# Mutating a nanobody against a DUF3795 protein

The target is a DUF3795 domain-containing protein from Erysipelotrichaceae.

Target sequence: MNEKDVIENVGRCGKICTFCKDAAFCRGCGSTSAECAKHLTREGCYQYHCSKQKGLAGCWECDDAPCDMDVFSKDNNIRYRAFVRFAKYEGVEELGKCVFQNMIHGIRYGEGKDYDQFDSEEKVVQLLTKHYLSDD

Starting nanobody, numbered sequentially: QVQLAETGGGLVQPGGARTLSCAASESISNIYKIGWYRQAPGKPRELVAEITNNGRTKYGDSLKGRFTISRDNAANTVNLQMNNLAPEDTALYYCNAVSLRSEEWVDYWGQGTQVTVSS

A model of the two together, with the target as the first chain:
């Protein structure tokens, strides 16, 4: 797995599909196959459907993101709200680079792990940007 | 809430050098991006240089090579080294900080420090 794989597999909501628990059989909604395990479930994925109907590449192009829907619900999803705010500000490639550098430095991506230990979006962004020290 | 204080301005001879320093009221490691902007009378404010908390830099057009931005975590400052100064570099230089606060990207500005390059 390299940096390009991470950048090219950021899902429409800002999730890093390369590190998704379902990555073995799910290519993510940001890939050329455009299939996401969450989108194909009974519950579906608001972000996939909404961004596709709006003709956007992802929620980072949406003026309303982070909305209070599904992936961006304020109660349980501070990490993904912070990720999409960062991607809107710096671009989705920069988000991918930050996550890749953190992975190299031993930061655990998984839900409930290192990115989910904070009670504010500010602190998530502080962790997100901790190890990305070069402009590639 | 972030307070920024610029120092190092003043009068300088053409061809001379000067270092500007921006001190922050919080740890600069907790501020996403700090940079320098300048504004000459009657002209729009323009980017001089910026540096992120992870060390990425960006410079205004034609300033890279003459101007260098750096972080000094021990002093809690962001510094701008300006070399080979010319009259067109005369401006009010502002420190700017950007960080995500309370679910918003917030800009903070210093009061500015004057650099005057006399002919």

All structures and binding effects here are computed predictions, not measurements.

## CDR3 and its CDR1 neighbors

Is S99T/L100F/E103G a variant I'd regret ordering? No, predicted binding improves greatly. In the binder's CDR3, F100 keeps leucine's packing against target R85, E121 and V125 and adds E122. G103 gives up a salt bridge to target R85 but keeps the backbone hydrogen bond, and removes a negative charge from beside target E121. Position 99 has no steady contact before or after. Broader packing and less repulsion may both help, though this variant cannot separate them. It becomes the baseline, the design that subsequent mutations build on.

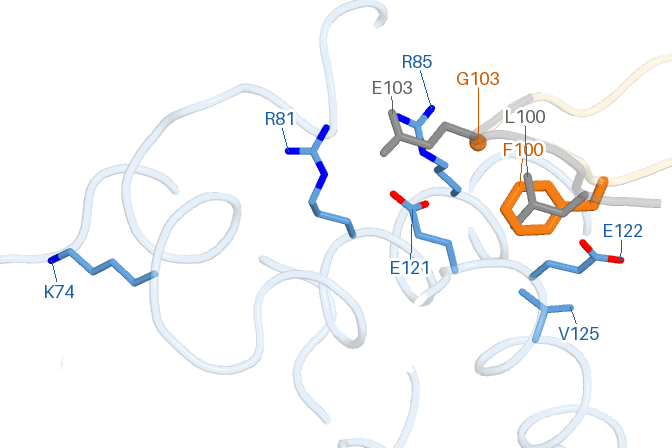
L100F and E103G near target R85, E121, E122 and V125, with old side chains gray, new ones orange and target residues blue. Dashes in these pictures mark polar contacts in a single prediction; only those that persist from model to model count as bonds in the text.

What does K33R/V106I/D107H do to the interaction? It loosens it sharply in the prediction. Binder R33 keeps lysine's salt bridge to target E90 and adds packing and a hydrogen bond with target Y89. H107 also hydrogen-bonds to Y89, which aspartate only grazed, while position 106 still makes no steady contact. These gains don't explain the loss, and the baseline stays.

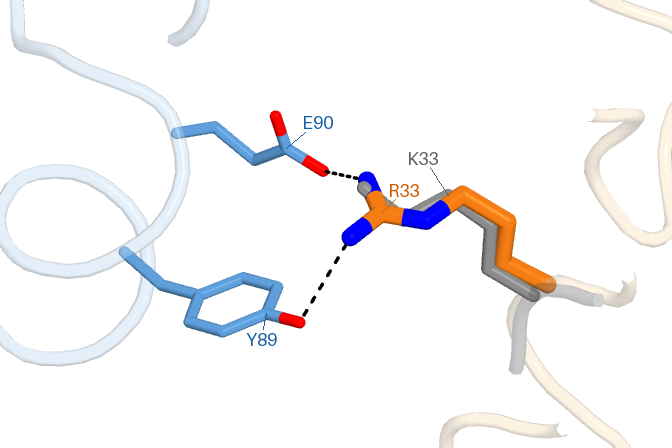
K33R with target Y89 and E90.

## Across the three loops

Does Y32W/R56W/W105V weaken or strengthen the binder's grip? It is predicted to weaken it severely, leaving no reliable pose. In the baseline, binder Y32 hydrogen-bonds to target E90 and packs against V125. Binder R56 forms salt bridges with target E94 and D135, and binder W105 rests on target F86 and Y89 while hydrogen-bonding to the R85 backbone. Removing a hydroxyl, a charge and a large ring together may strip support from all three loops.

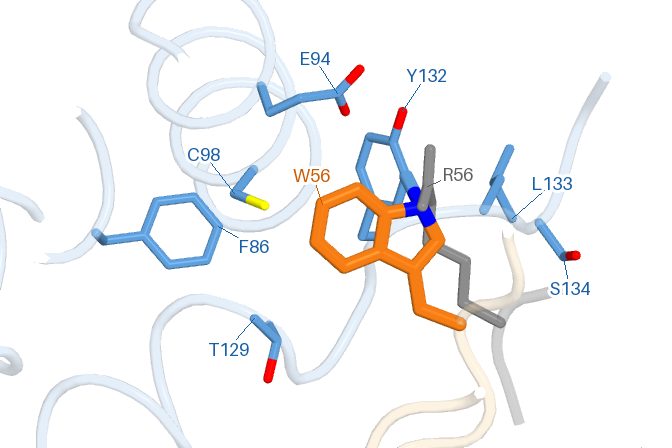
R56W among target E94, Y132, L133 and S134.

How would K58Y change the interaction? It would weaken it greatly, according to the model, which finds no dependable pose. Binder K58, in CDR2, only brushes target D135, so direct contacts say little. Its positive charge may matter near this acidic patch, or tyrosine may fit poorly.

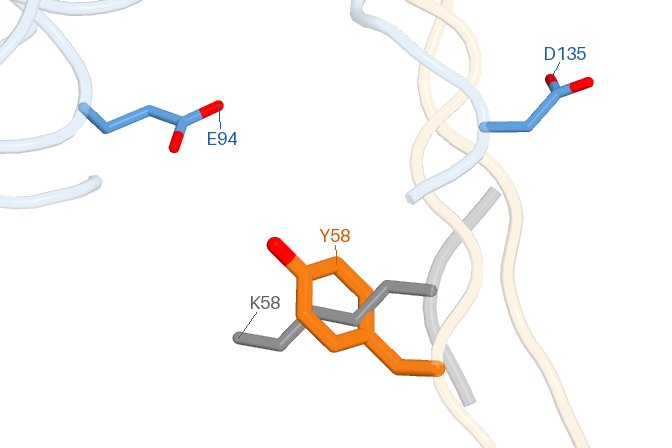
K58Y with target E94 and D135.

True or false: Y32R/R56V/G103D makes a weaker binder? True, predicted binding is far weaker, and the pose is uncertain. The binder loses the ring that packs on target E90 and V125, and valine cannot reproduce R56's salt bridges. D103 also returns an acid to the position that sat near target E121. Any of these could contribute.

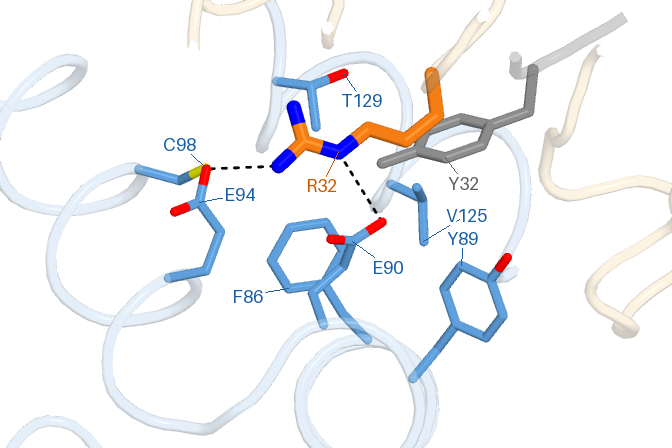
Y32R near target F86, E90, E94 and V125.

Would Y32L/G103A/D107L strengthen the grip? No, the computed grip is much weaker, with no trustworthy pose. Leucine lacks the hydroxyl that binder Y32 offers target E90, and alanine adds a methyl group where the binder's backbone bonds to target R85. Binder D107 had only marginal contact with target Y89. The individual costs cannot be separated.

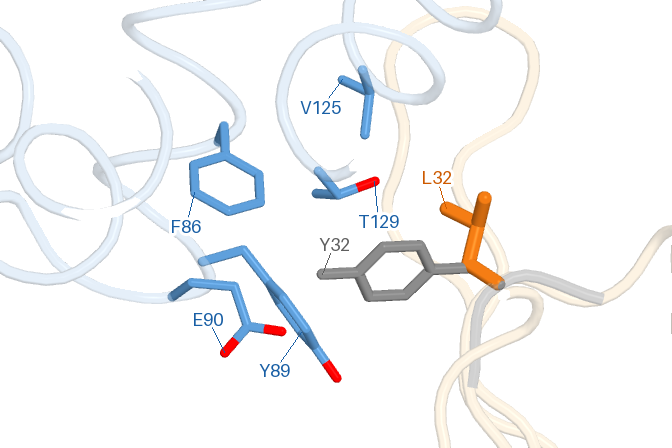
Y32L near target E90 and V125, with the variant laid onto the baseline pose.

Would I regret ordering K33I/R56L/R101Q? Probably, since predicted binding falls steeply and no convincing pose emerges. Binder K33 paired with target E90, R56 paired with target E94 and D135, and R101 lightly touched target E122. Each mutation removes a positive charge facing an acid, so lost charge complementarity is a plausible cause.

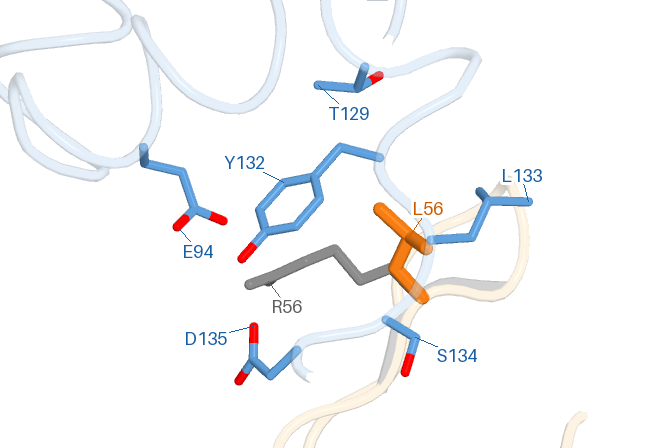
R56L near target E94, Y132 and D135, with the variant laid onto the baseline pose.

What does N54R do to the interaction? It loosens it in the model, plainly though not drastically. Binder N54, in CDR2, makes hydrogen bonds to target T129, including its backbone. The longer arginine bonds to the backbone of target Q126 instead, and binder Y32 loses its packing on target V125. A short polar side chain seems to suit this spot better, so the baseline keeps asparagine.

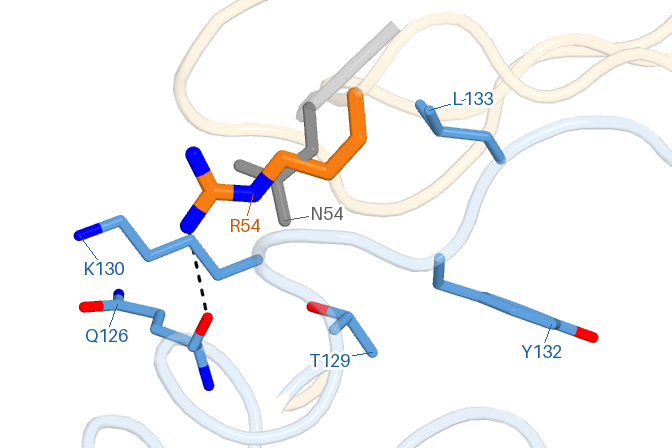
N54R with target Q126, T129 and Y132.

## CDR3 beside target R85

Does G103F weaken or strengthen the grip? It weakens the predicted grip greatly, and the binder has no reliable placement. Binder G103 holds target R85 through its backbone, which needs no side chain. A phenyl ring may crowd the site or restrict a loop shape that glycine allows.

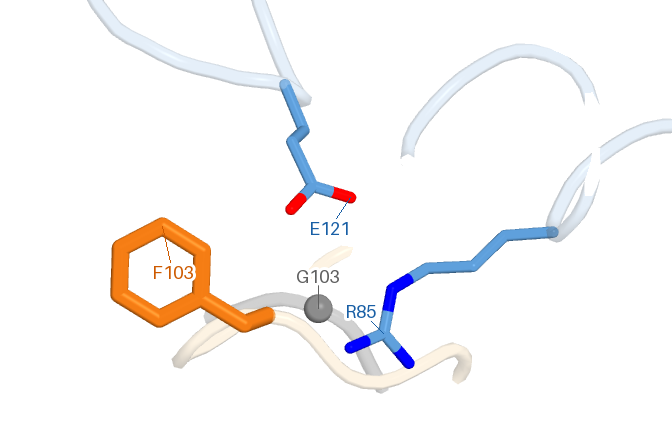
G103F beside target R85 and E121.

How would the smaller G103V change the interaction? It too is expected to weaken it greatly. Binder V103 keeps the backbone hydrogen bond and adds packing on target R85, but contacts shift elsewhere: binder Y32 moves from target V125 to T129, and binder W105 picks up V125. Even a modest side chain seems to change how the binder sits.

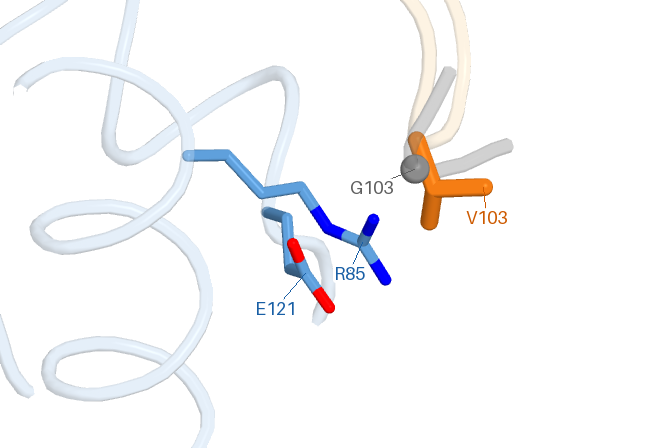
G103V beside target R85 and E121.

True or false: F100R/G103Y/D107S makes a weaker binder? True, it is modelled as far weaker, with no credible pose. Arginine replaces the binder's ring against target R85, E121, E122 and V125, and S107 replaces an aspartate that scarcely met target Y89. Given the result for phenylalanine, Y103 alone might be enough to cause the loss.

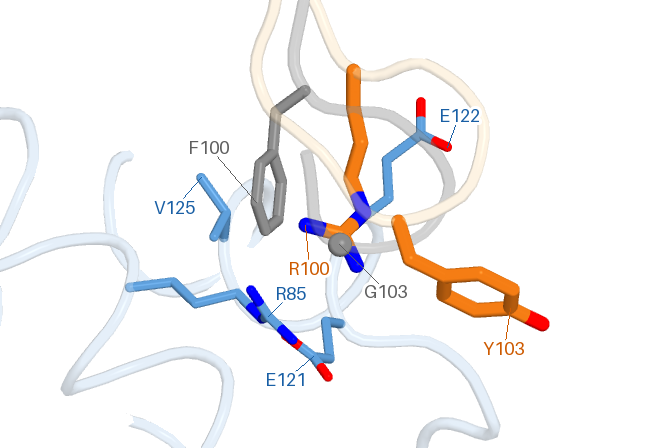
F100R and G103Y near target R85, E121, E122 and V125, with the variant laid onto the baseline pose.

Would G103E, restoring the starting residue, strengthen the grip? No, predicted binding drops sharply. Binder E103 regains its salt bridge to target R85 but again lies near the like charge of target E121. As with valine, binder Y32 trades target V125 for T129. This isolates glycine as important to the baseline. Because uncharged replacements also fare badly, space or backbone freedom is a likelier shared explanation than repulsion. G103 stays.

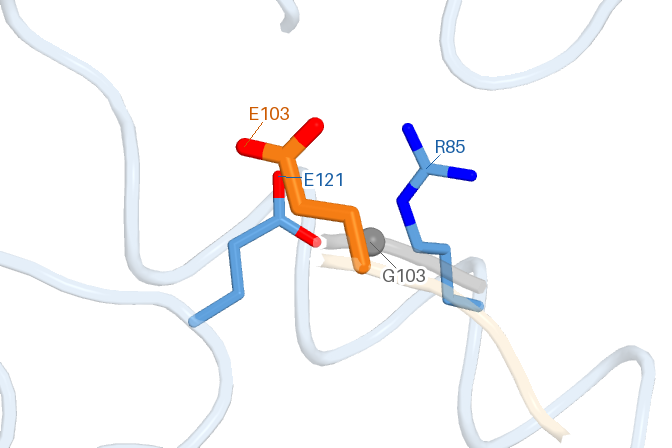
G103E beside target R85 and E121.

## Around target E90 and V125

Is Y32R/T57I/V98I something I'd regret ordering? Probably, as predicted binding is plainly worse. Binder R32 forms salt bridges with target E90 and E94 and packs on F86 and T129, but lacks tyrosine's contact with V125. I98 packs on target Y89 as valine did, and I57 loses threonine's faint contacts with target L133 and D135. Elsewhere, binder W105 loses its hydrogen bond to target R85, and binder R56 stops packing on target Y132. The new salt bridges apparently don't offset the rearrangement.

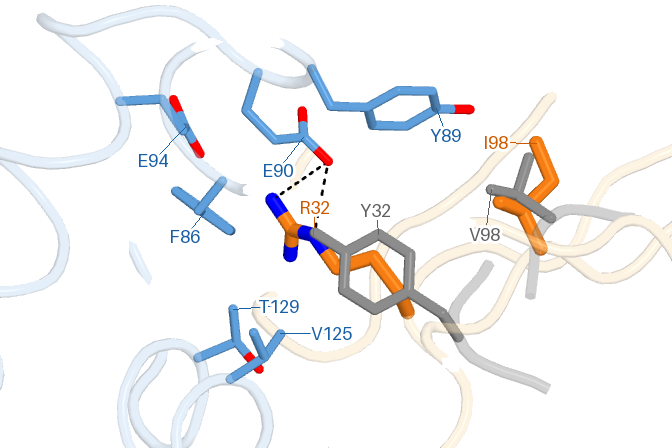
Y32R and V98I among target F86, Y89, E90 and E94.

What does T52F do to the interaction? It tightens it, a clear predicted gain. Binder T52, in CDR2, has no steady target contact, and F52 only grazes target E90. However, binder K33 now packs on target Y89, and binder N54 on target L133. The ring may work indirectly by positioning its neighbors. This variant becomes the baseline.

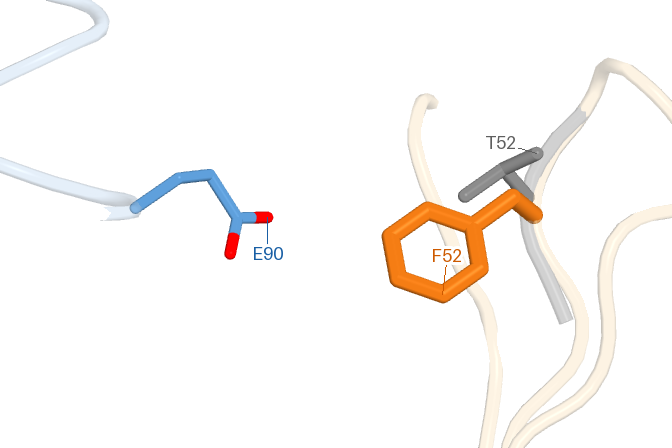
T52F beside target E90.

Does F100M weaken or strengthen the grip? It weakens it greatly in the prediction. Binder M100 touches the same target residues as phenylalanine: R85, E121, E122 and V125. Yet binder K33 loses its salt bridge to target E90, and binder R56 loses its bonds to target Y132 and D135. New contacts, including a salt bridge from binder E104 to target R85, don't compensate. A rigid ring may seat the whole binder better than a flexible chain does.

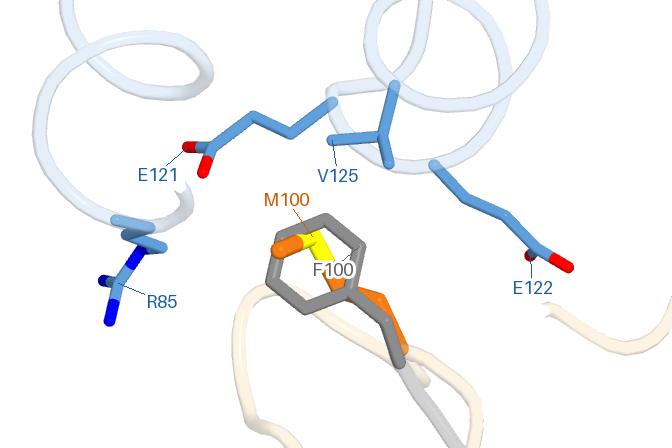
F100M against target R85, E121, E122 and V125.

How would Y32K/F52G/R101K change the interaction? It would weaken it severely, the model suggests, with no dependable pose. K32 gives up the binder's tyrosine packing on target E90 and V125, and G52 removes the ring that just helped. K101 keeps the charge at a position only lightly touching target E122. Losing two rings is the likelier cause, though neither is tested alone here.

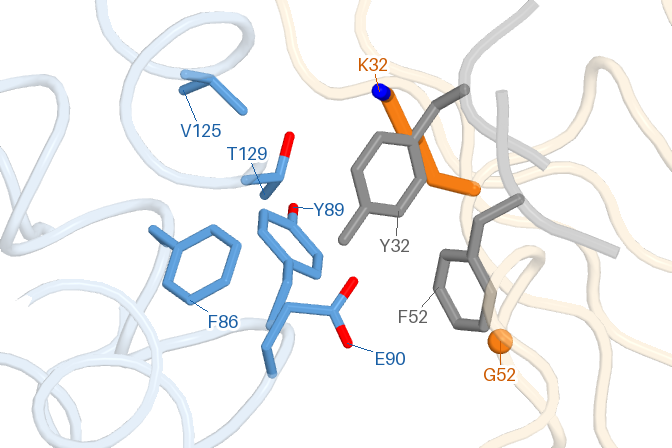
Y32K and F52G near target Y89, E90 and V125.

## What the target wants

The best design carries T52F/S99T/L100F/E103G. Its predicted binding is far better than the starting nanobody's, although the modelled interface is only moderately confident.

Final sequence: QVQLAETGGGLVQPGGARTLSCAASESISNIYKIGWYRQAPGKPRELVAEIFNNGRTKYGDSLKGRFTISRDNAANTVNLQMNNLAPEDTALYYCNAVTFRSGEWVDYWGQGTQVTVSS

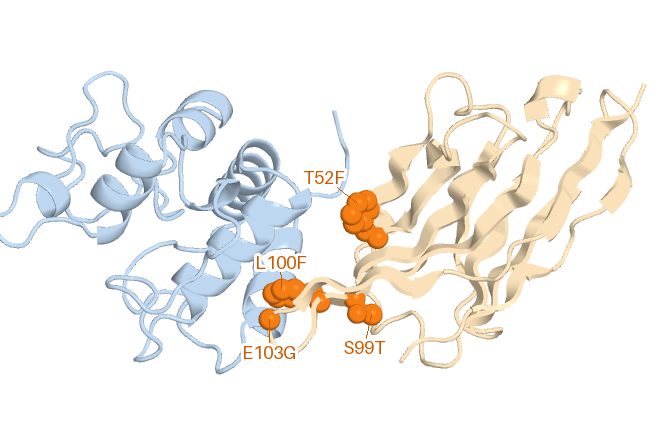
The final complex, with the target pale blue, the binder pale orange and side chains that differ from the start as orange spheres.

The predictions favor a binder that lays rings against the target's helices: F100 on R85, E121, E122 and V125, W105 on F86 and Y89, and Y32 on V125 with a hydrogen bond to E90. They also favor positive side chains facing the target's acids, with K33 at E90 and R56 at E94 and D135. Y32, K33, R56 and W105 were changed only in combinations, so the evidence for each is less direct.

Single mutations support glycine at binder position 103, phenylalanine at 52 and 100, the short polar N54 by target T129, and lysine over tyrosine at 58. The predictions argue against adding a side chain at 103, stripping positive charge from opposite the acids, or accepting extra contacts at the price of those already holding the binder in place.